Nanobody design against an EthD domain-containing protein

Target, a bacterial EthD domain-containing protein: MFTMMTVIRKKPEITTEDFRRFMEFDYGPTYVGLPETREYIQHYLSDVMTDGAELPIDAIVKISFDSKEEMMKALQADSYKKAAKMREEFMRETSVGIHSAVVDKTLRLV

Starting nanobody, numbered sequentially along the chain: QVQLVESGGGLVQVGGSLRLSCVVSGSVDSLLIMGWYRQAPGKRREMVADIFFTGSTFYAGSVKGRFTISRDNAKKTSYLQMNNVKPEDTGVYYCRLNSRGVYWGQGTQVTVSS

Here is the predicted structure of the unmutated complex.
């Protein structure tokens, strides 16, 4: 199982309500429709405690594939190319917005 | 309460041109993504073109270079200019809006004859 977590920050000109509708009805389907996708979860977030030093995180997305090779195959799909365009339009740039990471280990301690 | 009304469909010769319009009526908060989809008999509905609130566009590979999507925000209208049409462009064309939800028009028939 090859799992990635992506931190997403919306562009400031888009309201939280509009961003969440976009995520559910336009963005999410581009990943759910990939035959390689095994798990896809969106977490919508609101800040609880902050020092004000970081921009708010608007969503964290978990996606899983059978392997890295299956993920790379999925990246060739037209729906992924559309998702990439949607990221440009709705999300802050990677330097301050989108951050993707591979999940190396998951521990359940309760 | 939100309605999408397509117009401009009809019969067009191979290599010809046709312009589709979609007018959004009712109270909407925003016009984030306006789009055109199509469905040929016996096939699934497929994306043709999207236009984002920024004016940027995305096209299906089969129509890129031949079709142009545009929008007029003051009129709450999207347009699909179809040039150099082919027989495979035949189908029912639906407009789509992302606003307070996803809305669809009822569709307009485009038939490309040889």
């Amino acid at each position: 199982m090859f799992t990635m977590m992506t931190v997403i920050r919306k562009k400031p000109e888009i309201t939280t309500e509009d961003f969440r509708r976009f995520m559910e009805f336009d963005y999410g389907p581009t990943y759910v429709g990939l035959p390689e996708t095994r798990e896809y979860i969106q977490h919508y977030l609101s800040d609880v405690m902050t020092d004000g030093a970081e921009l708010p995180i608007d969503a964290i997305v978990k996606i899983s594939f059978d392997s890295k090779e299956e993920m790379m195959k999925a990246l060739q799909a037209d729906s992924y190319k559309k998702a990439a365009k949607m990221r440009e339009e709705f999300m802050r740039e990677t330097s301050v917005g989108i951050h993707s990471a591979v999940v190396d280990k998951t521990l359940r301690l309760v | 309460q939100v309605q999408l009304v397509e117009s401009g469909g009809g019969l067009v010769q191979v290599g010809g041109s046709l312009r589709l319009s979609c007018v959004v009526s009712g109270s909407v908060d925003s016009l984030l993504i306006m789009g055109w989809y199509r469905q040929a008999p016996g096939k699934r509905r497929e994306m043709v073109a999207d236009i984002f609130f920024t004016g940027s566009t995305f096209y299906a590979g089969s129509v890129k270079g031949r079709f142009t999507i545009s929008r007029d925000n003051a009129k709450k209208t999207s347009y699909l200019q179809m040039n150099n049409v082919k027989p495979e462009d035949t189908g029912v064309y639906y407009c789509r809006l992302n606003s307070r939800g996803v809305y669809w028009g009822q569709g307009t028939q485009v038939t490309v004859s040889s």

All structures and outcomes here are computed predictions, and none has been tested in the laboratory.

Step 1. F53S and F58G, both in CDR2, give no predicted change from the starting design, which remains the template. F53 packs against target I14 and F90, and F58 against target K81, K82 and K85. Without these rings the nanobody docks differently: S53 hydrogen-bonds to target E89, and G58 grazes target R21. The tie is thus between two arrangements and says little about either ring.

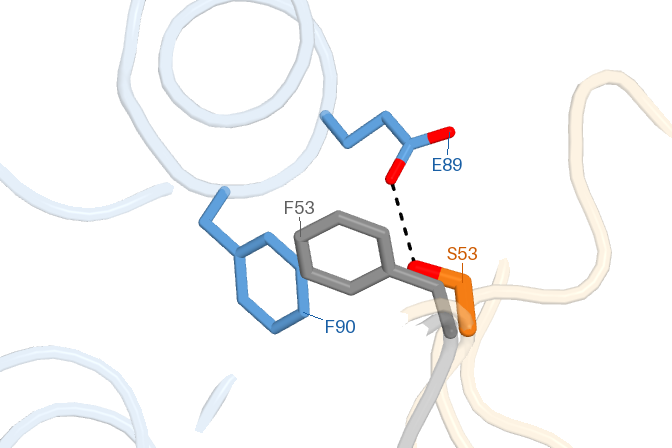
F53S near target E89 and F90, with the old binder laid onto the new pose, the old side chain gray, the new one orange and target residues blue. Here and below, any dashes link polar atoms that lie close in one sampled model; a bond that most other predictions lack is treated as absent in the text.

Step 2. S30T in CDR1 and S56G in CDR2 bring a predicted gain and become the template. S30 only brushes target D18 and R21, whereas T30 hydrogen-bonds to D18, perhaps because its branched side chain steadies the hydroxyl. G56 gives up serine's hydrogen bond to target E89. The binder's Y37 also loses its hydrogen bond to target K82, and its T54 stops packing on E89, so these contacts appear dispensable.

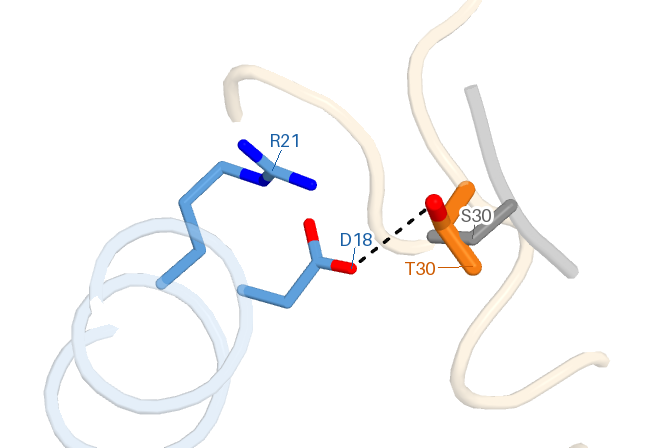
S30T beside target D18 and R21.

Step 3. L32N in CDR1 with G56Y produces a predicted loss. L32 lies against target D18, F22 and F90, a largely aromatic patch that suits a hydrophobic side chain. The variant adopts another pose, with N32 hydrogen-bonding to target T30 and the backbone of target P29, and Y56 resting on target M86. These contacts apparently do not make up for the original fit.

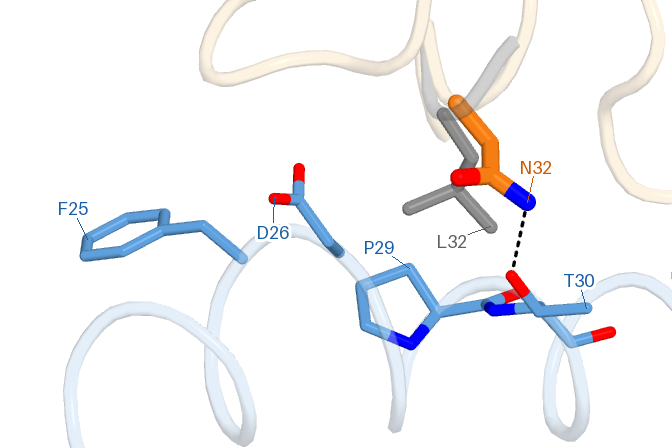
L32N with target F25, D26, P29 and T30, the old binder laid onto the new pose.

Step 4. F58M and the CDR3 mutation S99N cause a large predicted loss, and the model cannot place the nanobody reliably. In the template, F58 lies across target K81, K82 and K85, whose long hydrocarbon stems suit a flat ring, and the backbone of S99 hydrogen-bonds to target R21. Flexible methionine may cover the lysines less well, or asparagine may disturb the loop.

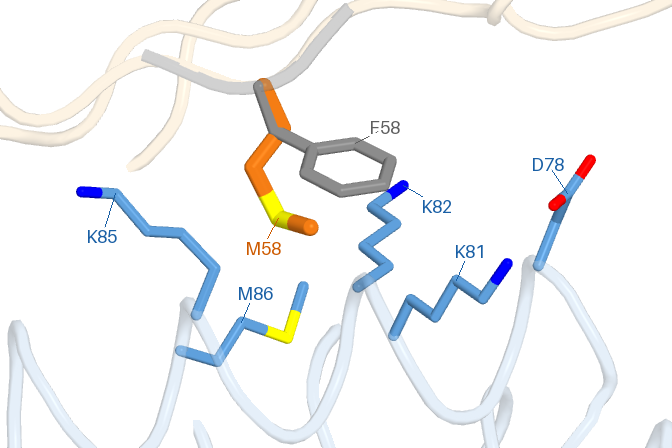
F58M near target K81, K82 and K85, laid onto the template's pose.

Step 5. For T30R with R100G in CDR3, the predicted loss is large, with no dependable docking. Arginine removes the hydroxyl through which T30 bonds to target D18. R100 only skims target R21 and F25, so little contact is at stake there, although glycine could loosen the loop.

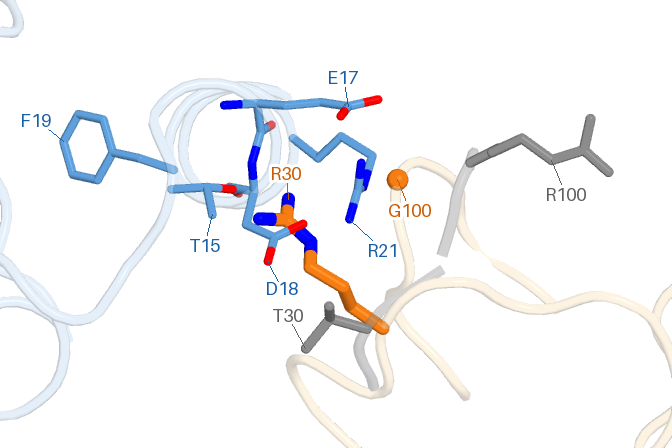
T30R and R100G near target E17, D18 and R21, laid onto the template's pose.

Step 6. Pairing L32R with F58P leads to a predicted loss. The pose changes: R32 leaves leucine's patch to form salt bridges with target E13 and E89, while P58 meets target R21 and F25 instead of the lysines. Even new charge pairs do not seem to replace the packing of leucine and phenylalanine.

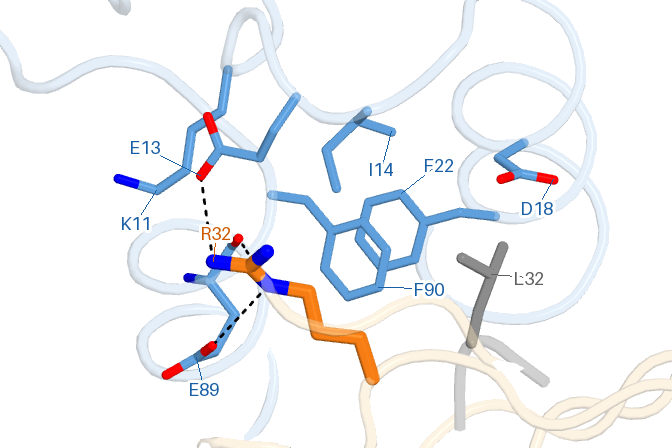
L32R among target E13, I14, F22, E89 and F90.

Step 7. L32V, again with F58P, yields a large predicted loss. No trustworthy pose emerges. Valine is hydrophobic but may be too short to span target D18, F22 and F90, while proline removes the ring from the target lysines and can distort the binder's strand.

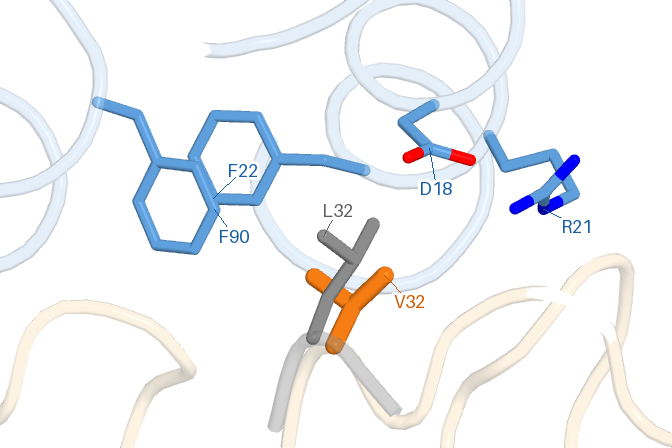
L32V near target D18, F22 and F90, laid onto the template's pose.

Step 8. F52N in CDR2 and S99D come out as a large predicted loss, leaving the binding mode unresolved. The template's F52 packs against target K85, M86, E89 and F90, a surface that small, polar asparagine would probably leave uncovered. Aspartate also puts a charge where the backbone of S99 meets target R21.

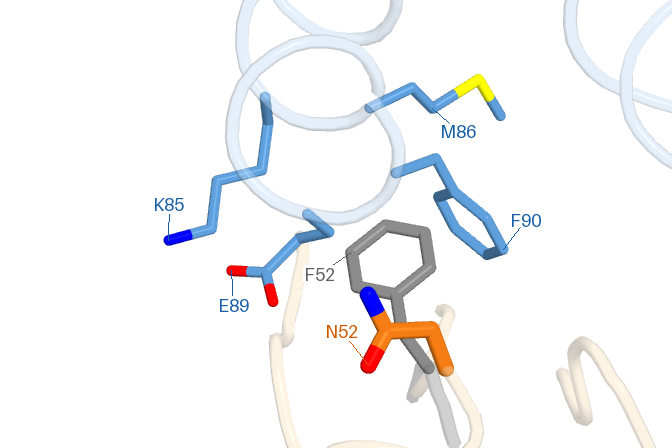
F52N facing target K85, M86, E89 and F90, laid onto the template's pose.

Step 9. I33K in CDR1 plus F52Q also gives a large predicted loss, without a credible complex. I33 packs against target F22, D26 and F90. Lysine could in principle pair with D26, but would bring a charge up against two aromatic rings. Glutamine makes position 52 polar too, so both mutations plausibly erode the same hydrophobic center around target F90.

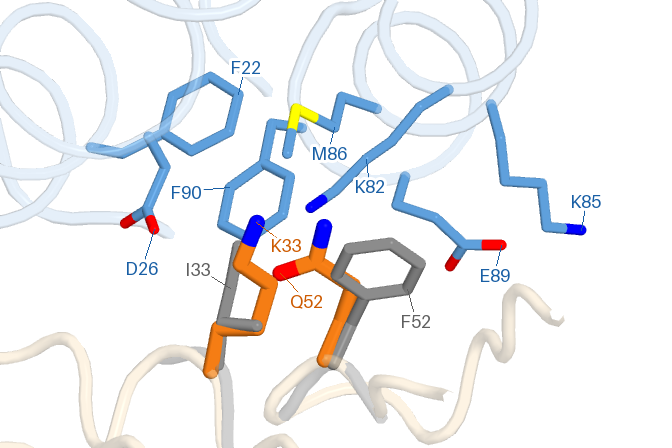
I33K and F52Q near target F22, D26, M86 and F90, laid onto the template's pose.

Step 10. With F52M and the CDR3 mutation V102I, a large predicted loss follows, and the placement is again uncertain. Both keep hydrophobic character, so shape may be what matters. Methionine lacks the flat face that F52 offers target M86 and F90, and isoleucine may crowd target F25, where V102 rests.

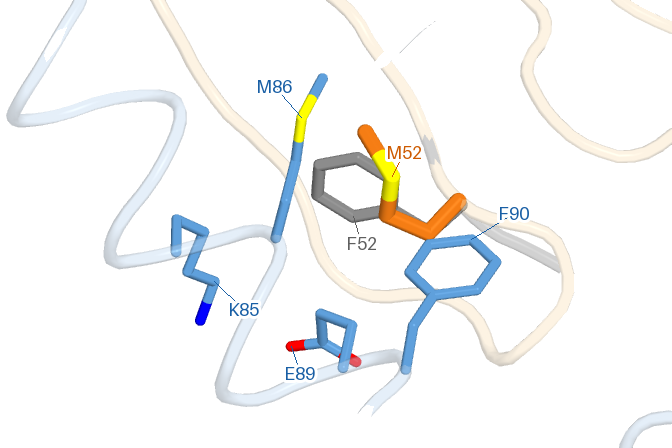
F52M near target K85, M86, E89 and F90, laid onto the template's pose.

Step 11. L32I and F53I deliver a predicted gain, and both enter the template. I32 keeps leucine's contacts with target D18, F22 and F90 and adds target R21. I53 lets go of target I14 but stays on F90. New packing appears between binder T30 and target D18, binder D50 and target K82, and binder T54 and target E89. The two isoleucines may let the loops seat more closely, though their shares cannot be separated.

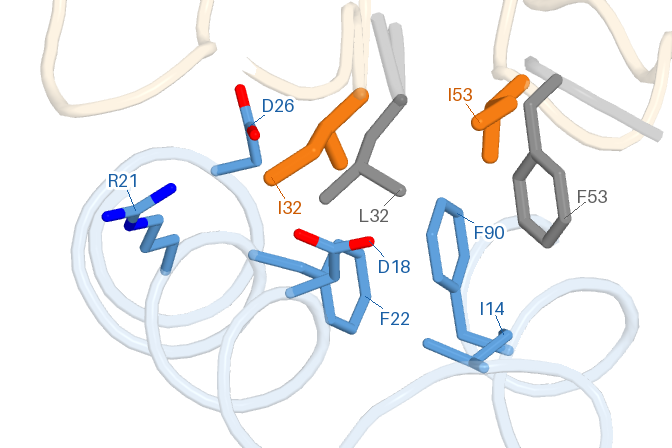
L32I and F53I with target I14, D18, R21, F22 and F90.

Step 12. T30R combined with F58E results in a large predicted loss. R30 trades threonine's hydrogen bond for a salt bridge with target D18. E58 looks complementary to the target lysines, yet it packs only on K85 and forms no salt bridge. Binder Y37 regains its bond to target K82, but the packing that binder I32, D50 and T54 gained in step 11 disappears. Close fit seems to count for more here than opposite charge.

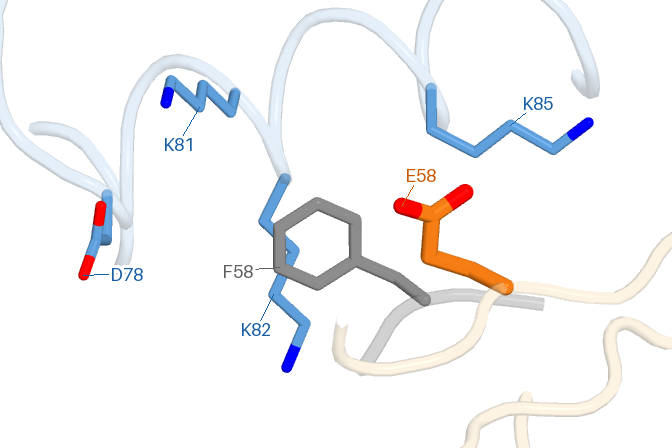
F58E beside target K81, K82 and K85.

Step 13. A large predicted loss accompanies T30I and G56N, for which no reliable pose is found. Isoleucine keeps threonine's branching but cannot hydrogen-bond to target D18. G56 hardly reaches target E89, and a side chain of asparagine's size might crowd that edge or alter the CDR2 turn.

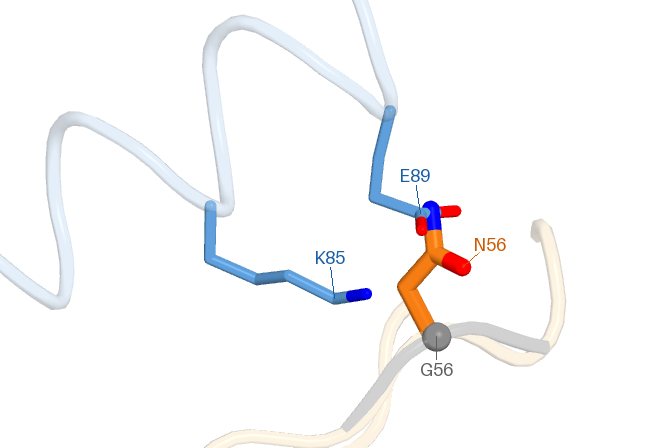
G56N near target K85 and E89, laid onto the template's pose.

Step 14. D29E in CDR1 and R96N in CDR3 amount to a predicted loss. E29 retains aspartate's salt bridge with target R21, packs against it, and no longer sits close to the like-charged target E17. The backbone of binder T30 also gains a bond to R21. N96, however, makes no lasting contact, whereas R96 forms a salt bridge with target D26 and a hydrogen bond to the backbone of target F25. Losing that long, charged anchor is the likelier cause.

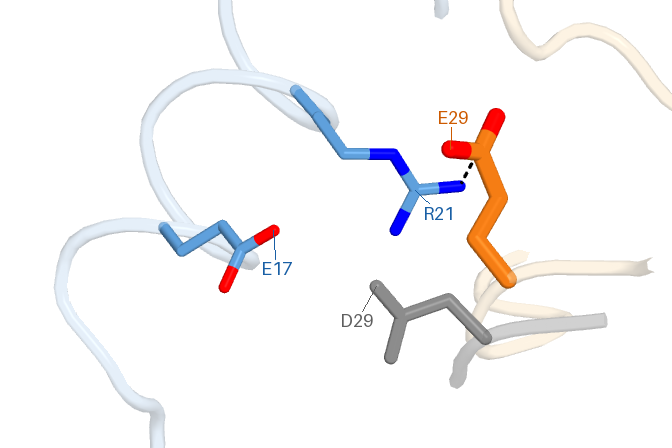
D29E beside target E17 and R21.

Step 15. R100Q and G101T, neighbors in CDR3, register a predicted gain and are carried into the template. R100 packs on target R21, while Q100 just brushes R21 and F25. Position 101 has only a glancing contact with target F25 before and after. No new contact explains the gain, but removing a positive charge beside R21, or stiffening the loop by replacing glycine, could contribute.

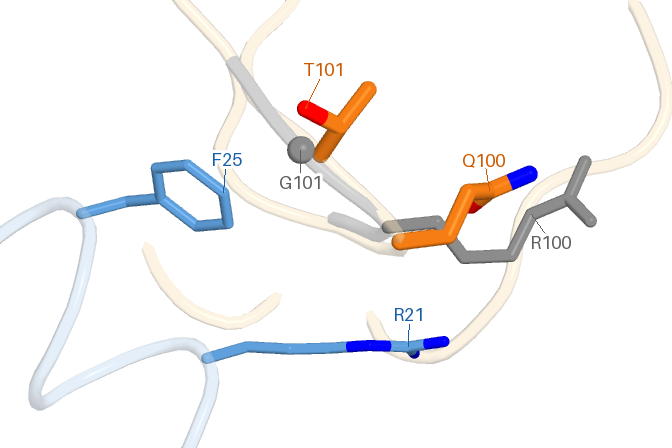
R100Q and G101T near target R21 and F25.

Step 16. L31F in CDR1 with the reversion Q100R incurs a large predicted loss. Neither residue at position 31 holds a contact with the target, while R100 puts a positive charge back near target R21. Repulsion would fit step 15, although the bulkier F31 could also reshape CDR1.

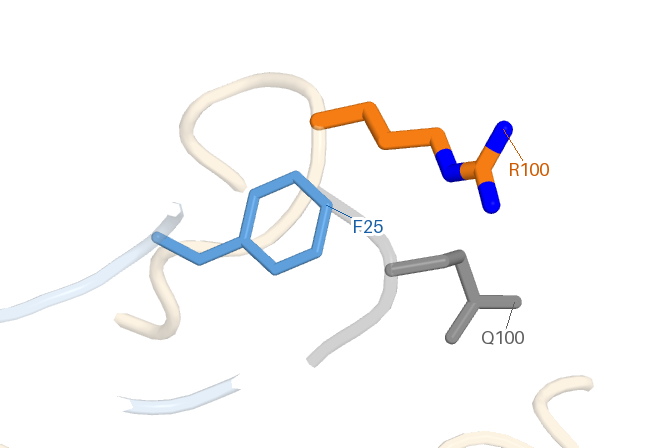
Q100R near target F25, with the old binder laid onto the new pose.

Step 17. The outcome of D50V and F58W, both in CDR2, is a predicted loss. Valine removes an acid close to target D26, but also the salt bridge with target K82, and makes no steady contact itself. W58 packs on target K82 and K85 but misses K81, despite its larger ring. New packing of binder M47 on K82 apparently does not compensate.

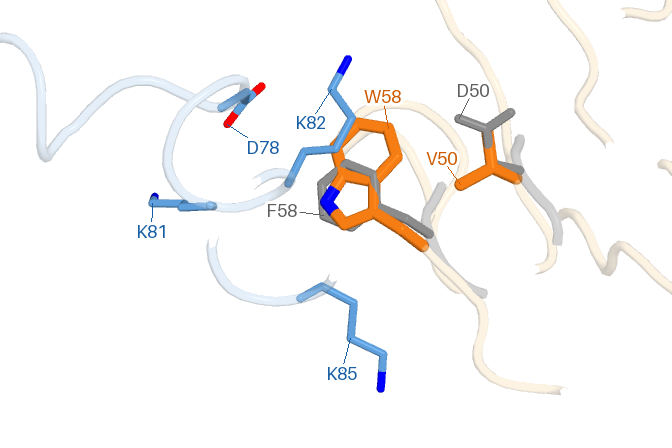
D50V and F58W around target K81, K82 and K85.

Step 18. I32H with Q100D brings a large predicted loss, and the model settles on no convincing pose. The template's I32 packs on target D18, R21 and F90, where a polar ring may fit poorly. Aspartate at position 100 might be expected to attract target R21, but any such benefit does not rescue the pair.

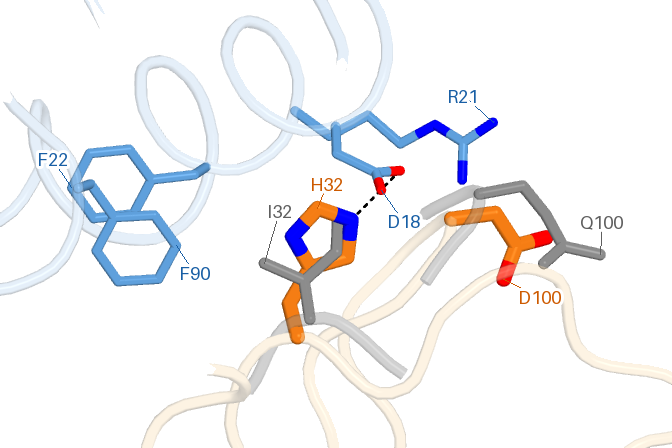
I32H and Q100D near target D18, R21, F22 and F90.

Step 19. D29E and S99N together show a large predicted loss. Unlike in step 14, E29 loses the salt bridge with target R21, while N99 hydrogen-bonds to R21, which S99 now only grazes. Binder T54 gains a contact with target F90, and binder N98 and Q100 with target F25. However, binder I33 leaves F90, and binder R96 loses its bonds to target F25 and D26. The interface seems to trade central contacts for peripheral ones.

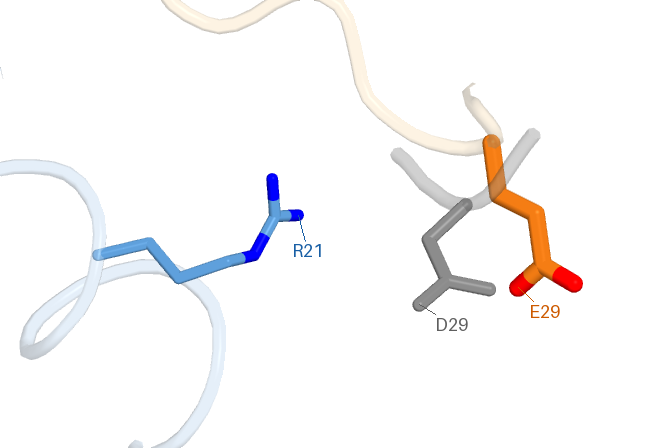
D29E near target R21.

The best design is the template from step 15, which carries S30T, L32I, F53I, S56G, R100Q and G101T. It shows a large predicted gain over the start, with a confidently modelled interface.

Final sequence: QVQLVESGGGLVQVGGSLRLSCVVSGSVDTLIIMGWYRQAPGKRREMVADIFITGGTFYAGSVKGRFTISRDNAKKTSYLQMNNVKPEDTGVYYCRLNSQTVYWGQGTQVTVSS

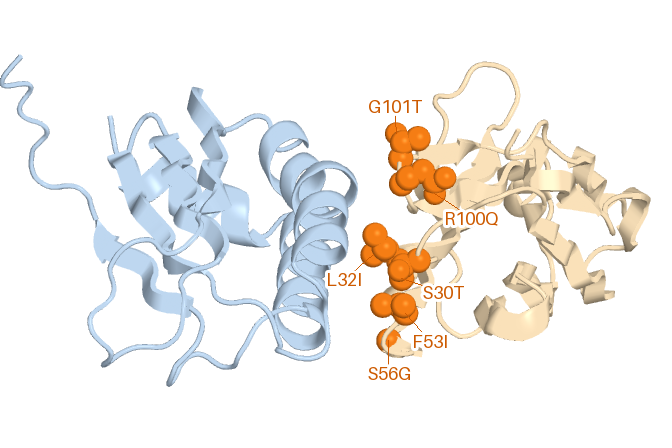
The final complex, with the target pale blue, the binder pale orange and side chains that differ from the start as orange spheres.

Because every step changes two residues, preferences at single positions are inferences. The predictions favor a hydrophobic center on this helical face of the target: isoleucines at binder positions 32, 33 and 53 and phenylalanine at 52, all meeting target F90. Binder F58 covers the stems of target K81, K82 and K85, and binder V102 rests on target F25.

Around that center, the predictions favor salt bridges from binder D29 to target R21, binder D50 to target K82, and binder R96 to target D26. Small polar side chains supply hydrogen bonds, from binder T30 to target D18, binder T54 to target E89, and binder N98 to target D26. At the edges, the preferred designs have G56, S99 and a neutral Q100 followed by T101.

The predictions argue against polar or charged residues at binder positions 32, 33 and 52, replacing F52 or F58 even with another hydrophobic residue, removing the hydroxyl at 30, shortening R96, and placing a positive charge at 100, next to target R21.